The target is the divalent-cation tolerance protein CutA, from bacteria.

Target sequence: MNFLEVQTTFSSREEAEKVCKALIEERLAACVNLYDTRSMYWWKGMIEEEGEVIAVFKTSEDKYDALSIKLKELHSYEIPMIVAVPIVKGSREYLSWLEESLEQGV

Starting antibody Fv, numbered sequentially along each chain: VH: EVHLQQSGPELVKPGASVKMSCKTSGYDFLKIGIHWMKQSHGKSLEWIGGINLSLGQTTYNQKFKVRATLTVGRSSSTAYMDLRSLTSEDSAVYYCVRPRNHQGKVEQVWGAGTTVTVSS VL: DIVLTQSPGSLTVSLGQRATISCRASESIDDTPFNFLHWYQQKPGQSPKLLIYRASRLAFGIPARFNGSGSGTDFALTINPVEADDVATYFCQQDSETLSTFGGGTKLEIK

Computed backbone of the complex, before any changes:
Amino acid sequence: MNFLEVQTTFSSREEAEKVCKALIEERLAACVNLYDTRSMYWWKGMIEEEGEVIAVFKTSEDKYDALSIKLKELHSYEIPMIVAVPIVKGSREYLSWLEESLEQGV
Amino acid sequence: EVHLQQSGPELVKPGASVKMSCKTSGYDFLKIGIHWMKQSHGKSLEWIGGINLSLGQTTYNQKFKVRATLTVGRSSSTAYMDLRSLTSEDSAVYYCVRPRNHQGKVEQVWGAGTTVTVSS
Amino acid sequence: DIVLTQSPGSLTVSLGQRATISCRASESIDDTPFNFLHWYQQKPGQSPKLLIYRASRLAFGIPARFNGSGSGTDFALTINPVEADDVATYFCQQDSETLSTFGGGTKLEIK
Repeated sequence: MNFLEVQTTFSSREEAEKVCKALIEERLAACVNLYDTRSMYWWKGMIEEEGEVIAVFKTSEDKYDALSIKLKELHSYEIPMIVAVPIVKGSREYLSWLEESLEQGV
Repeated sequence: EVHLQQSGPELVKPGASVKMSCKTSGYDFLKIGIHWMKQSHGKSLEWIGGINLSLGQTTYNQKFKVRATLTVGRSSSTAYMDLRSLTSEDSAVYYCVRPRNHQGKVEQVWGAGTTVTVSS
Repeated sequence: DIVLTQSPGSLTVSLGQRATISCRASESIDDTPFNFLHWYQQKPGQSPKLLIYRASRLAFGIPARFNGSGSGTDFALTINPVEADDVATYFCQQDSETLSTFGGGTKLEIK
């Protein structure tokens, strides 16, 4: 079983909480961590800066496509950042919990 | 809610300078880019330039770069535009706007405009 | 610079009918995070109001009777049905990372 951290950002905490709750309820992720962050990017020859909320989902590789599709459907951004990083190591007990949590909604 | 409050109308003579303001208000914790637009009566809009309220970084439409200067009052969250060597062609409404274009999401807040009239 | 040519320059329609406004770009507009075509409504004495972004997406609070379409160099704004509140000038805008340009405008009037 291959596990992933999948990341996205939201423009507000309210949106982040609403969307993330929906994804957990559908068992598309075992949990999500939410962080306040400051994003910087180029626009109009300037660096734009804004506060965002980053969400880091803990999930499995076989859930990624469904998670990504649902996240795109719910996200207010037209081209949301949705990127995955492999979990190369984790404690045995935590990874067992992660796998079990993804299967409870069946 | 974000709001842009622009300074009042200006009546000036040819060759003078004008400095107009755009104060941001609301609970927005962002250090944002403010852009300026010119609209001559009965004509389309022209982009003048933009400024980052946090860093003071500027970008200009080359057409306006010689005569326009964008600045910020960081403590007051106010953007300023100084327009120099005015002619009758500078008579226009000048808007400040907060465009947001992040990951394909487009949102905008517009000021009500500052009318500049250049008359001899 | 990308030149935007709007047609017609003015348009008179009856209440309840369809209005269509055209915007043609001198170069293809790639729909990317950095390059968009937008539509604005401007009523007399007011600042411009975003109607449509990225050619076809409704801005917040804009009624569905406004519709944007097109790609590449040919774009259209359709208002159907036209209501009295729609009397305004409409602008298309090409918005890019470095330079933004606007069409010349189309004035909509009701017969």

All structures here were modelled, and every effect on binding is a computational judgement of the predicted interface, not a measurement.

The first variant was VH N52Q, in CDR-H2, where the asparagine hydrogen-bonded to the backbone of target I47. It ranked better than the starting antibody and became the working design. Glutamine kept that bond and also packed against target M46, although VH L30 and H102 lost their packing on target E50. The extra methylene probably offered some nonpolar surface while preserving the amide.

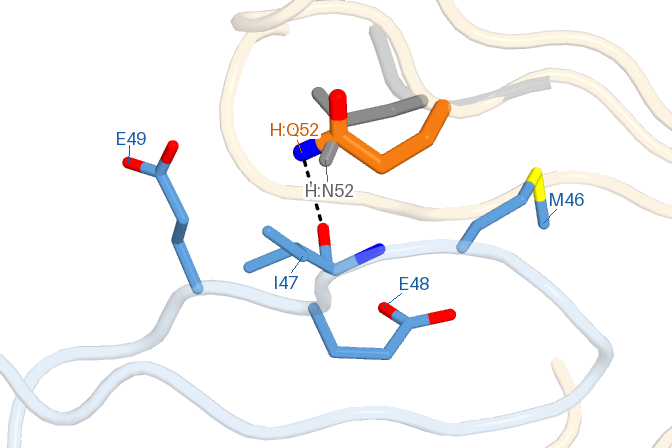
VH N52Q near target M46, I47, E48 and E49, with the old side chain in gray, the new one in orange and target residues in blue. Only one of the repeated predictions is pictured each time, with dashes for its possible hydrogen bonds; only those that persist from model to model count as bonds in the text.

VL E97P replaced a CDR-L3 glutamate that, in the working design, only grazed target K44 and G45. The variant scored far below that design and was dropped. The model could not place the antibody with confidence. Proline restricts the backbone and has no amide hydrogen, which may have mattered in this setting, but such faint contacts did not explain the size of the fall.

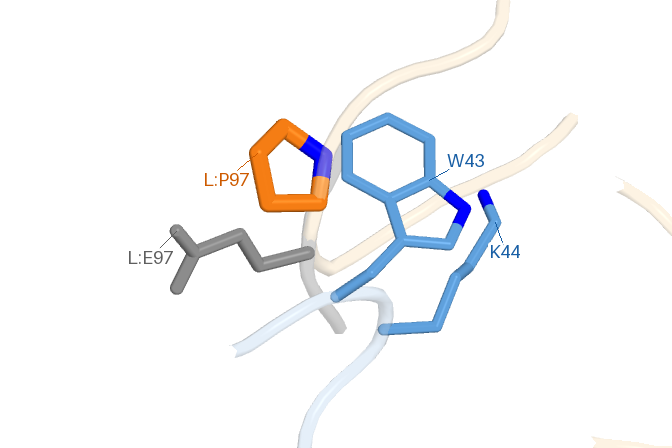
VL E97P beside target W43 and K44.

Next came VL R57G/S100Y. R57, in CDR-L2, packed on target E78 and formed a salt bridge with it, while S100, in CDR-L3, lay at the fringe of target K44. The pair ranked far worse, and no reliable pose emerged. Losing the charge pair or crowding CDR-L3 with a ring could each have been responsible.

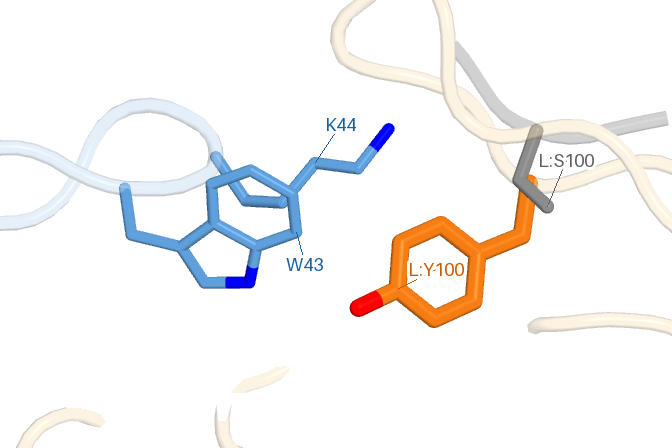
VL S100Y with target W43 and K44.

VH Q103Y altered a well-connected CDR-H3 residue. The glutamine rested on target Y77 and P80, made main-chain hydrogen bonds with E78 and I79, and bonded to the backbone of M81. This variant fell far below the working design, with its placement on CutA left uncertain. A rigid aromatic ring probably could not fit where the slender amide had reached the target's backbone.

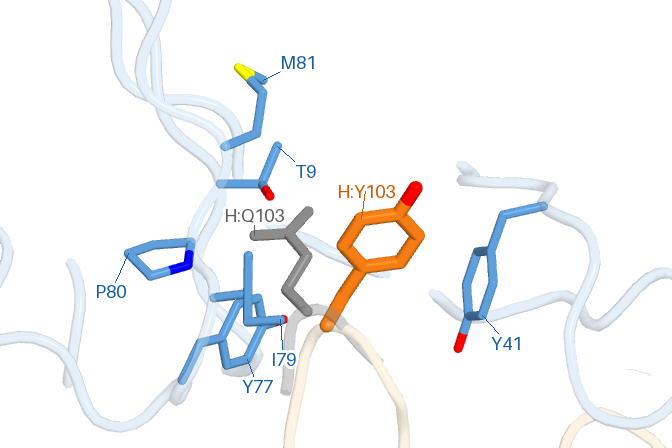
VH Q103Y among target T9, Y41, Y77, I79, P80 and M81.

One position along, VH G104A added a methyl group to a glycine that just brushed target E78 and I79. It ranked far worse and gave no trustworthy pose. The loop may have needed a backbone conformation that glycine adopts easily, or there may have been no room for a side chain.

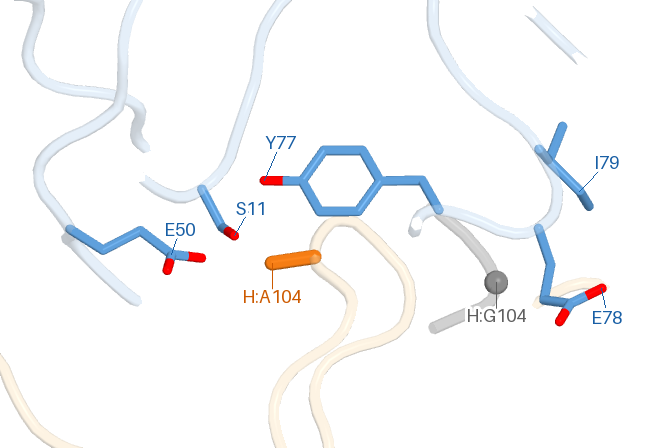
VH G104A laid onto the earlier design's pose, with target S11, E50, Y77, E78 and I79.

VH G33H/Q57L changed two loops. G33, in CDR-H1, made slight contact with target E48, and Q57, in CDR-H2, packed on target M46 and hydrogen-bonded to the I47 backbone. The score was far below the working design's, and the model settled on no convincing complex. Histidine may have crowded the target strand, and leucine could not make the side-chain bond, but their effects could not be separated.

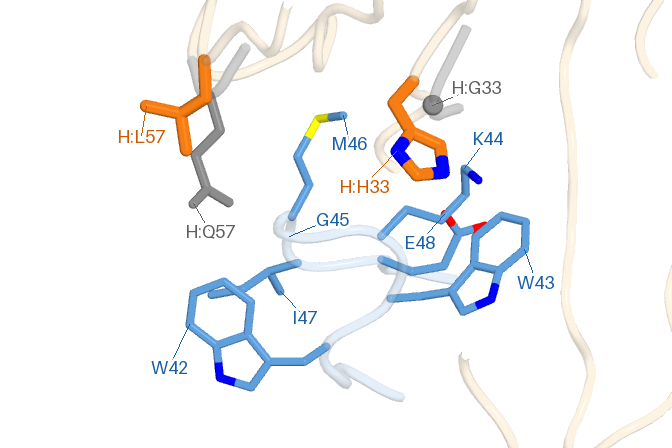
VH G33H/Q57L with target residues W42 through E48.

In VL S96H, the original CDR-L3 serine hydrogen-bonded to target K44 through its main chain. The variant ranked worse and was set aside. Histidine made no lasting contact with CutA. VL T98 picked up a backbone bond to K44, while VH P99 and VL F34 gained packing on target W43 and I79 respectively. The larger residue seemed to have shifted the loop into a less favorable arrangement.

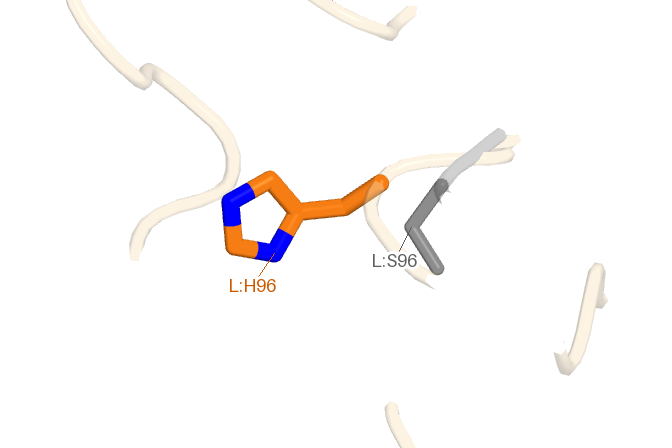
VL S96H, with no target residue close enough to be drawn.

VL P33L/L99R replaced a CDR-L1 proline lying against target I79 and a CDR-L3 leucine that skimmed target K44. Together the changes scored below the working design. L33 scarcely reached I79, and R99 found no consistent partner. Looser packing or an added positive charge near the target lysine might have been the cost, but neither change was tested alone.

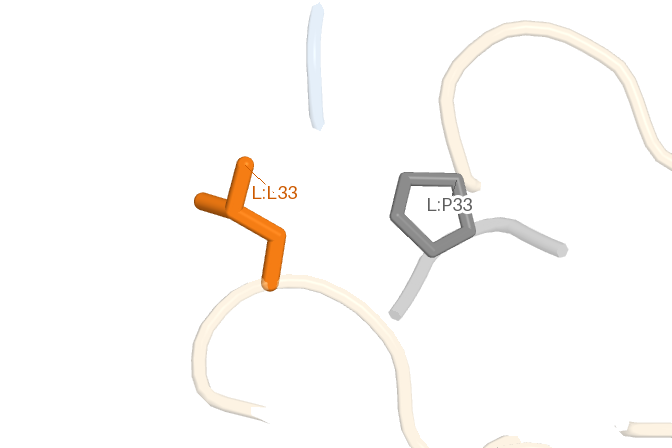
VL P33L, with the old binder laid onto the new pose and no target residue near enough to show.

VH P99I concerned the base of CDR-H3, where proline was in marginal contact with target W43. It ranked better and was carried forward. Isoleucine had no steady contact with CutA, and VH H35 lost its packing on target M46, but VL E97 and L99 gained hydrogen bonds to target K44. The benefit was therefore probably indirect, perhaps through the way the two CDR3 loops sat together.

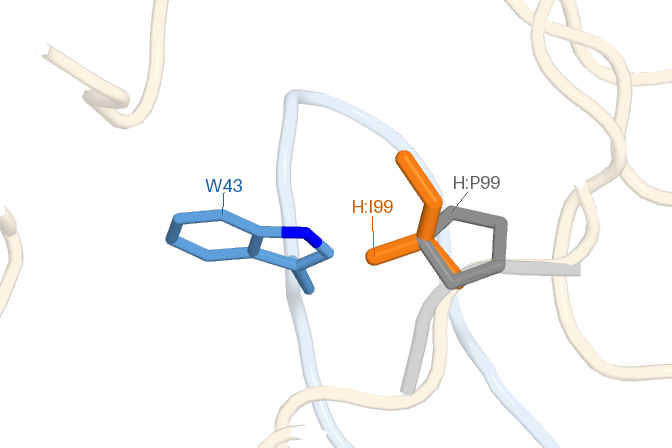
VH P99I near target W43.

VH I51M exchanged a CDR-H2 isoleucine that hardly touched target M46. The result ranked worse, so isoleucine stayed. Methionine was equally remote from M46, leaving the contacts with no explanation to offer. A branched side chain may have supported the loop better.

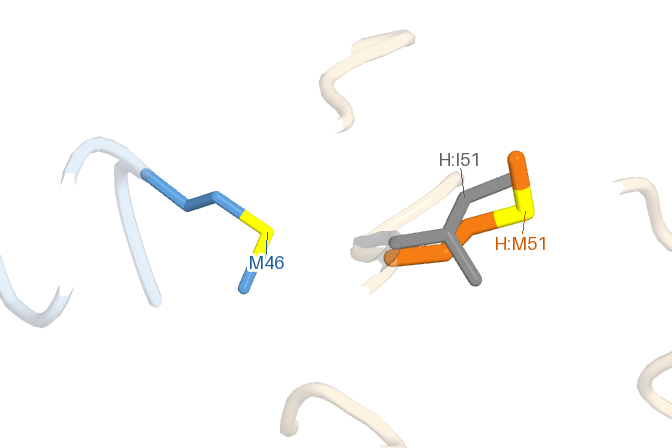
VH I51M and target M46.

VL E97P was then tried on the updated working design, where the glutamate packed on target W43 and K44 and hydrogen-bonded to the K44 and G45 backbone. It scored about level and was not adopted. Proline only grazed K44 and G45, and VH T59 lost its hold on K44. Those contacts were evidently dispensable here. The contrast with the earlier attempt suggested that tolerance of proline depended on the surroundings, which now included VH I99.

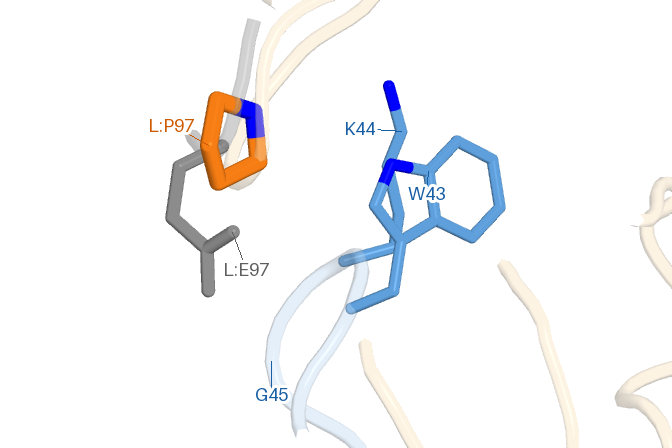
VL E97P with target W43, K44 and G45.

VH Q57M revisited the glutamine that packed on target M46 and bonded to the I47 backbone. The ranking was essentially unchanged, and glutamine was retained. Methionine gave up the hydrogen bond but lay against target W42, M46 and I47, so broader nonpolar contact plausibly compensated. Elsewhere, VH K31 was no longer close to target R38, and VL Y53 stopped packing on target E78.

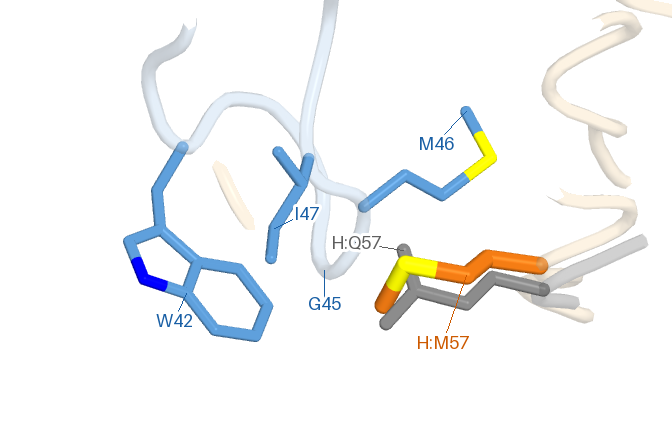
VH Q57M with target W42, G45, M46 and I47.

VH K31D/L53A followed. K31, in CDR-H1, packed on target E49 and held its positive charge near target R38, whereas L53, in CDR-H2, had no regular contact. The variant scored above the working design and replaced it. D31 formed a salt bridge with R38 and packed on E50, while A53 remained out of contact. The main chains of VH L30 and I32 gained bonds to R38 and E49 respectively. VH Q52 traded its I47 bond for packing on E48, and VL E97 lost a bond to K44. Turning repulsion into attraction was the likeliest reason, though a contribution from alanine could not be excluded.

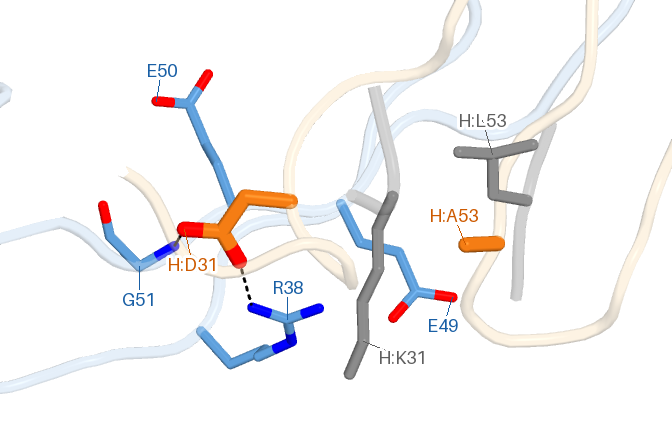
VH K31D/L53A with target R38, E49, E50 and G51.

VH I51L returned to the isoleucine at the edge of target M46. It ranked about the same and was not kept. Leucine also barely reached M46, while VH Q57 gained packing on target I47. Taken with the methionine result, this hinted that a branched hydrophobic residue suited the position for structural reasons.

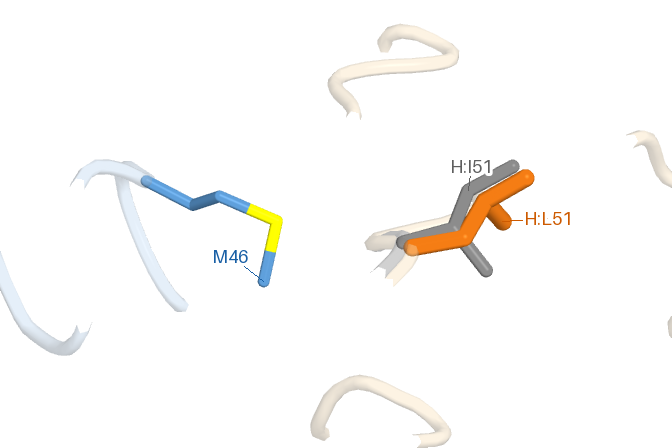
VH I51L beside target M46.

VH I32G removed a CDR-H1 side chain that packed on target E50, from a residue whose backbone paired with that of target E49. The variant ranked far worse. Glycine preserved the backbone bond, but the E50 packing vanished. VH Q52 also lost contact with target E48, and VH R100 with target Y77, although VH K105 gained target S76. Isoleucine had probably braced the neighboring loops as well as covering the target.

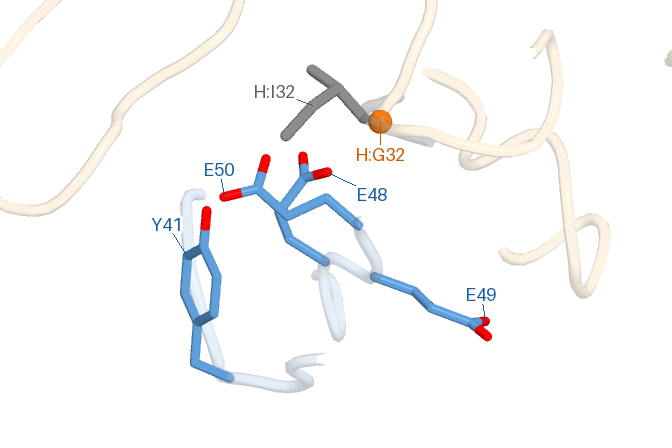
VH I32G with target Y41, E48, E49 and E50.

VH R100L replaced the CDR-H3 arginine that made salt bridges with target E50 and E52 and both packed on and hydrogen-bonded to Y77. It scored below the working design. Leucine merely brushed target Y41 and E50. VH H102 lost its bond to E52, and packing was lost from VH Q103 on M81 and VL R54 on I79. A new bond from VH K105 to target S11 apparently did not make up for leaving the acidic patch without its arginine.

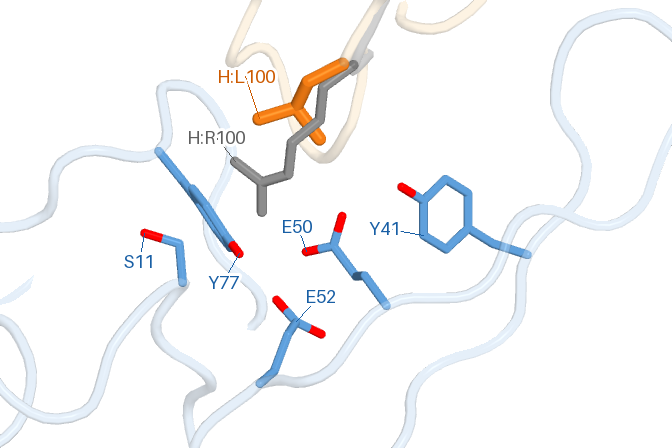
VH R100L with target S11, Y41, E50, E52 and Y77.

VH K105L/VL E97P combined changes to a CDR-H3 lysine packed on target Y77 and the glutamate whose main chain bonded with target K44 and G45. The pair scored on a par with the working design and was not taken up. Leucine still packed on Y77, suggesting that the charge was not essential, and proline again made only faint contact. VL R54 gained a salt bridge to target E78, perhaps offsetting the lost bonds from VL Y53 to E78 and VH L30 to target R38.

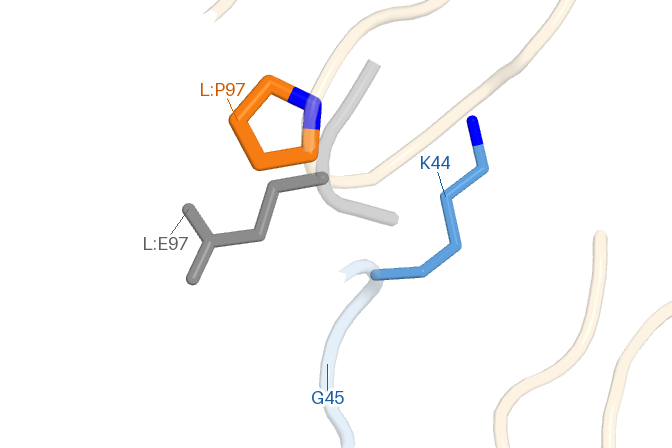
VL E97P near target K44 and G45.

The best design overall carried VH K31D/N52Q/L53A/P99I with VL unchanged. It ranked far better than the starting antibody, and its predicted interface was moderately confident.

Final sequence: VH: EVHLQQSGPELVKPGASVKMSCKTSGYDFLDIGIHWMKQSHGKSLEWIGGIQASLGQTTYNQKFKVRATLTVGRSSSTAYMDLRSLTSEDSAVYYCVRIRNHQGKVEQVWGAGTTVTVSS VL: DIVLTQSPGSLTVSLGQRATISCRASESIDDTPFNFLHWYQQKPGQSPKLLIYRASRLAFGIPARFNGSGSGTDFALTINPVEADDVATYFCQQDSETLSTFGGGTKLEIK

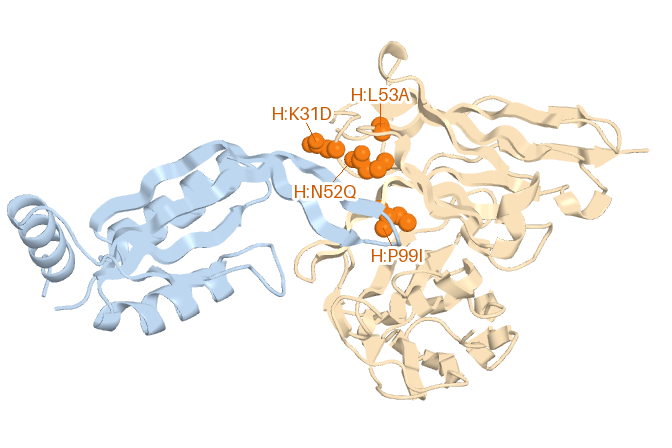
The final complex, with the target in pale blue, the binder in pale orange and side chains that differ from the start as orange spheres.

The predictions favored matching CutA's charges locally: aspartate at VH 31 facing R38, and arginine at VH 100 facing E50 and E52. VL R57 paired with target E78 and VL D95 with target K44, though neither was tested alone. Along the target's M46 to E50 stretch, the preferred binder had a substantial hydrophobic side chain at VH 32, glutamine at VH 52, and glutamine or methionine at VH 57. Against the target's Y77 to M81 loop, it kept VH Q103 and G104 for a close approach to the backbone. Behind the contacts, isoleucine was favored at VH 99, and isoleucine or leucine at VH 51.

The changes to avoid, on these predictions, were added bulk at VH 103, VH 104 or VL 96, removal of the VH 32 side chain, and loss of the VH 100 arginine. Proline at VL 97 was at best neutral.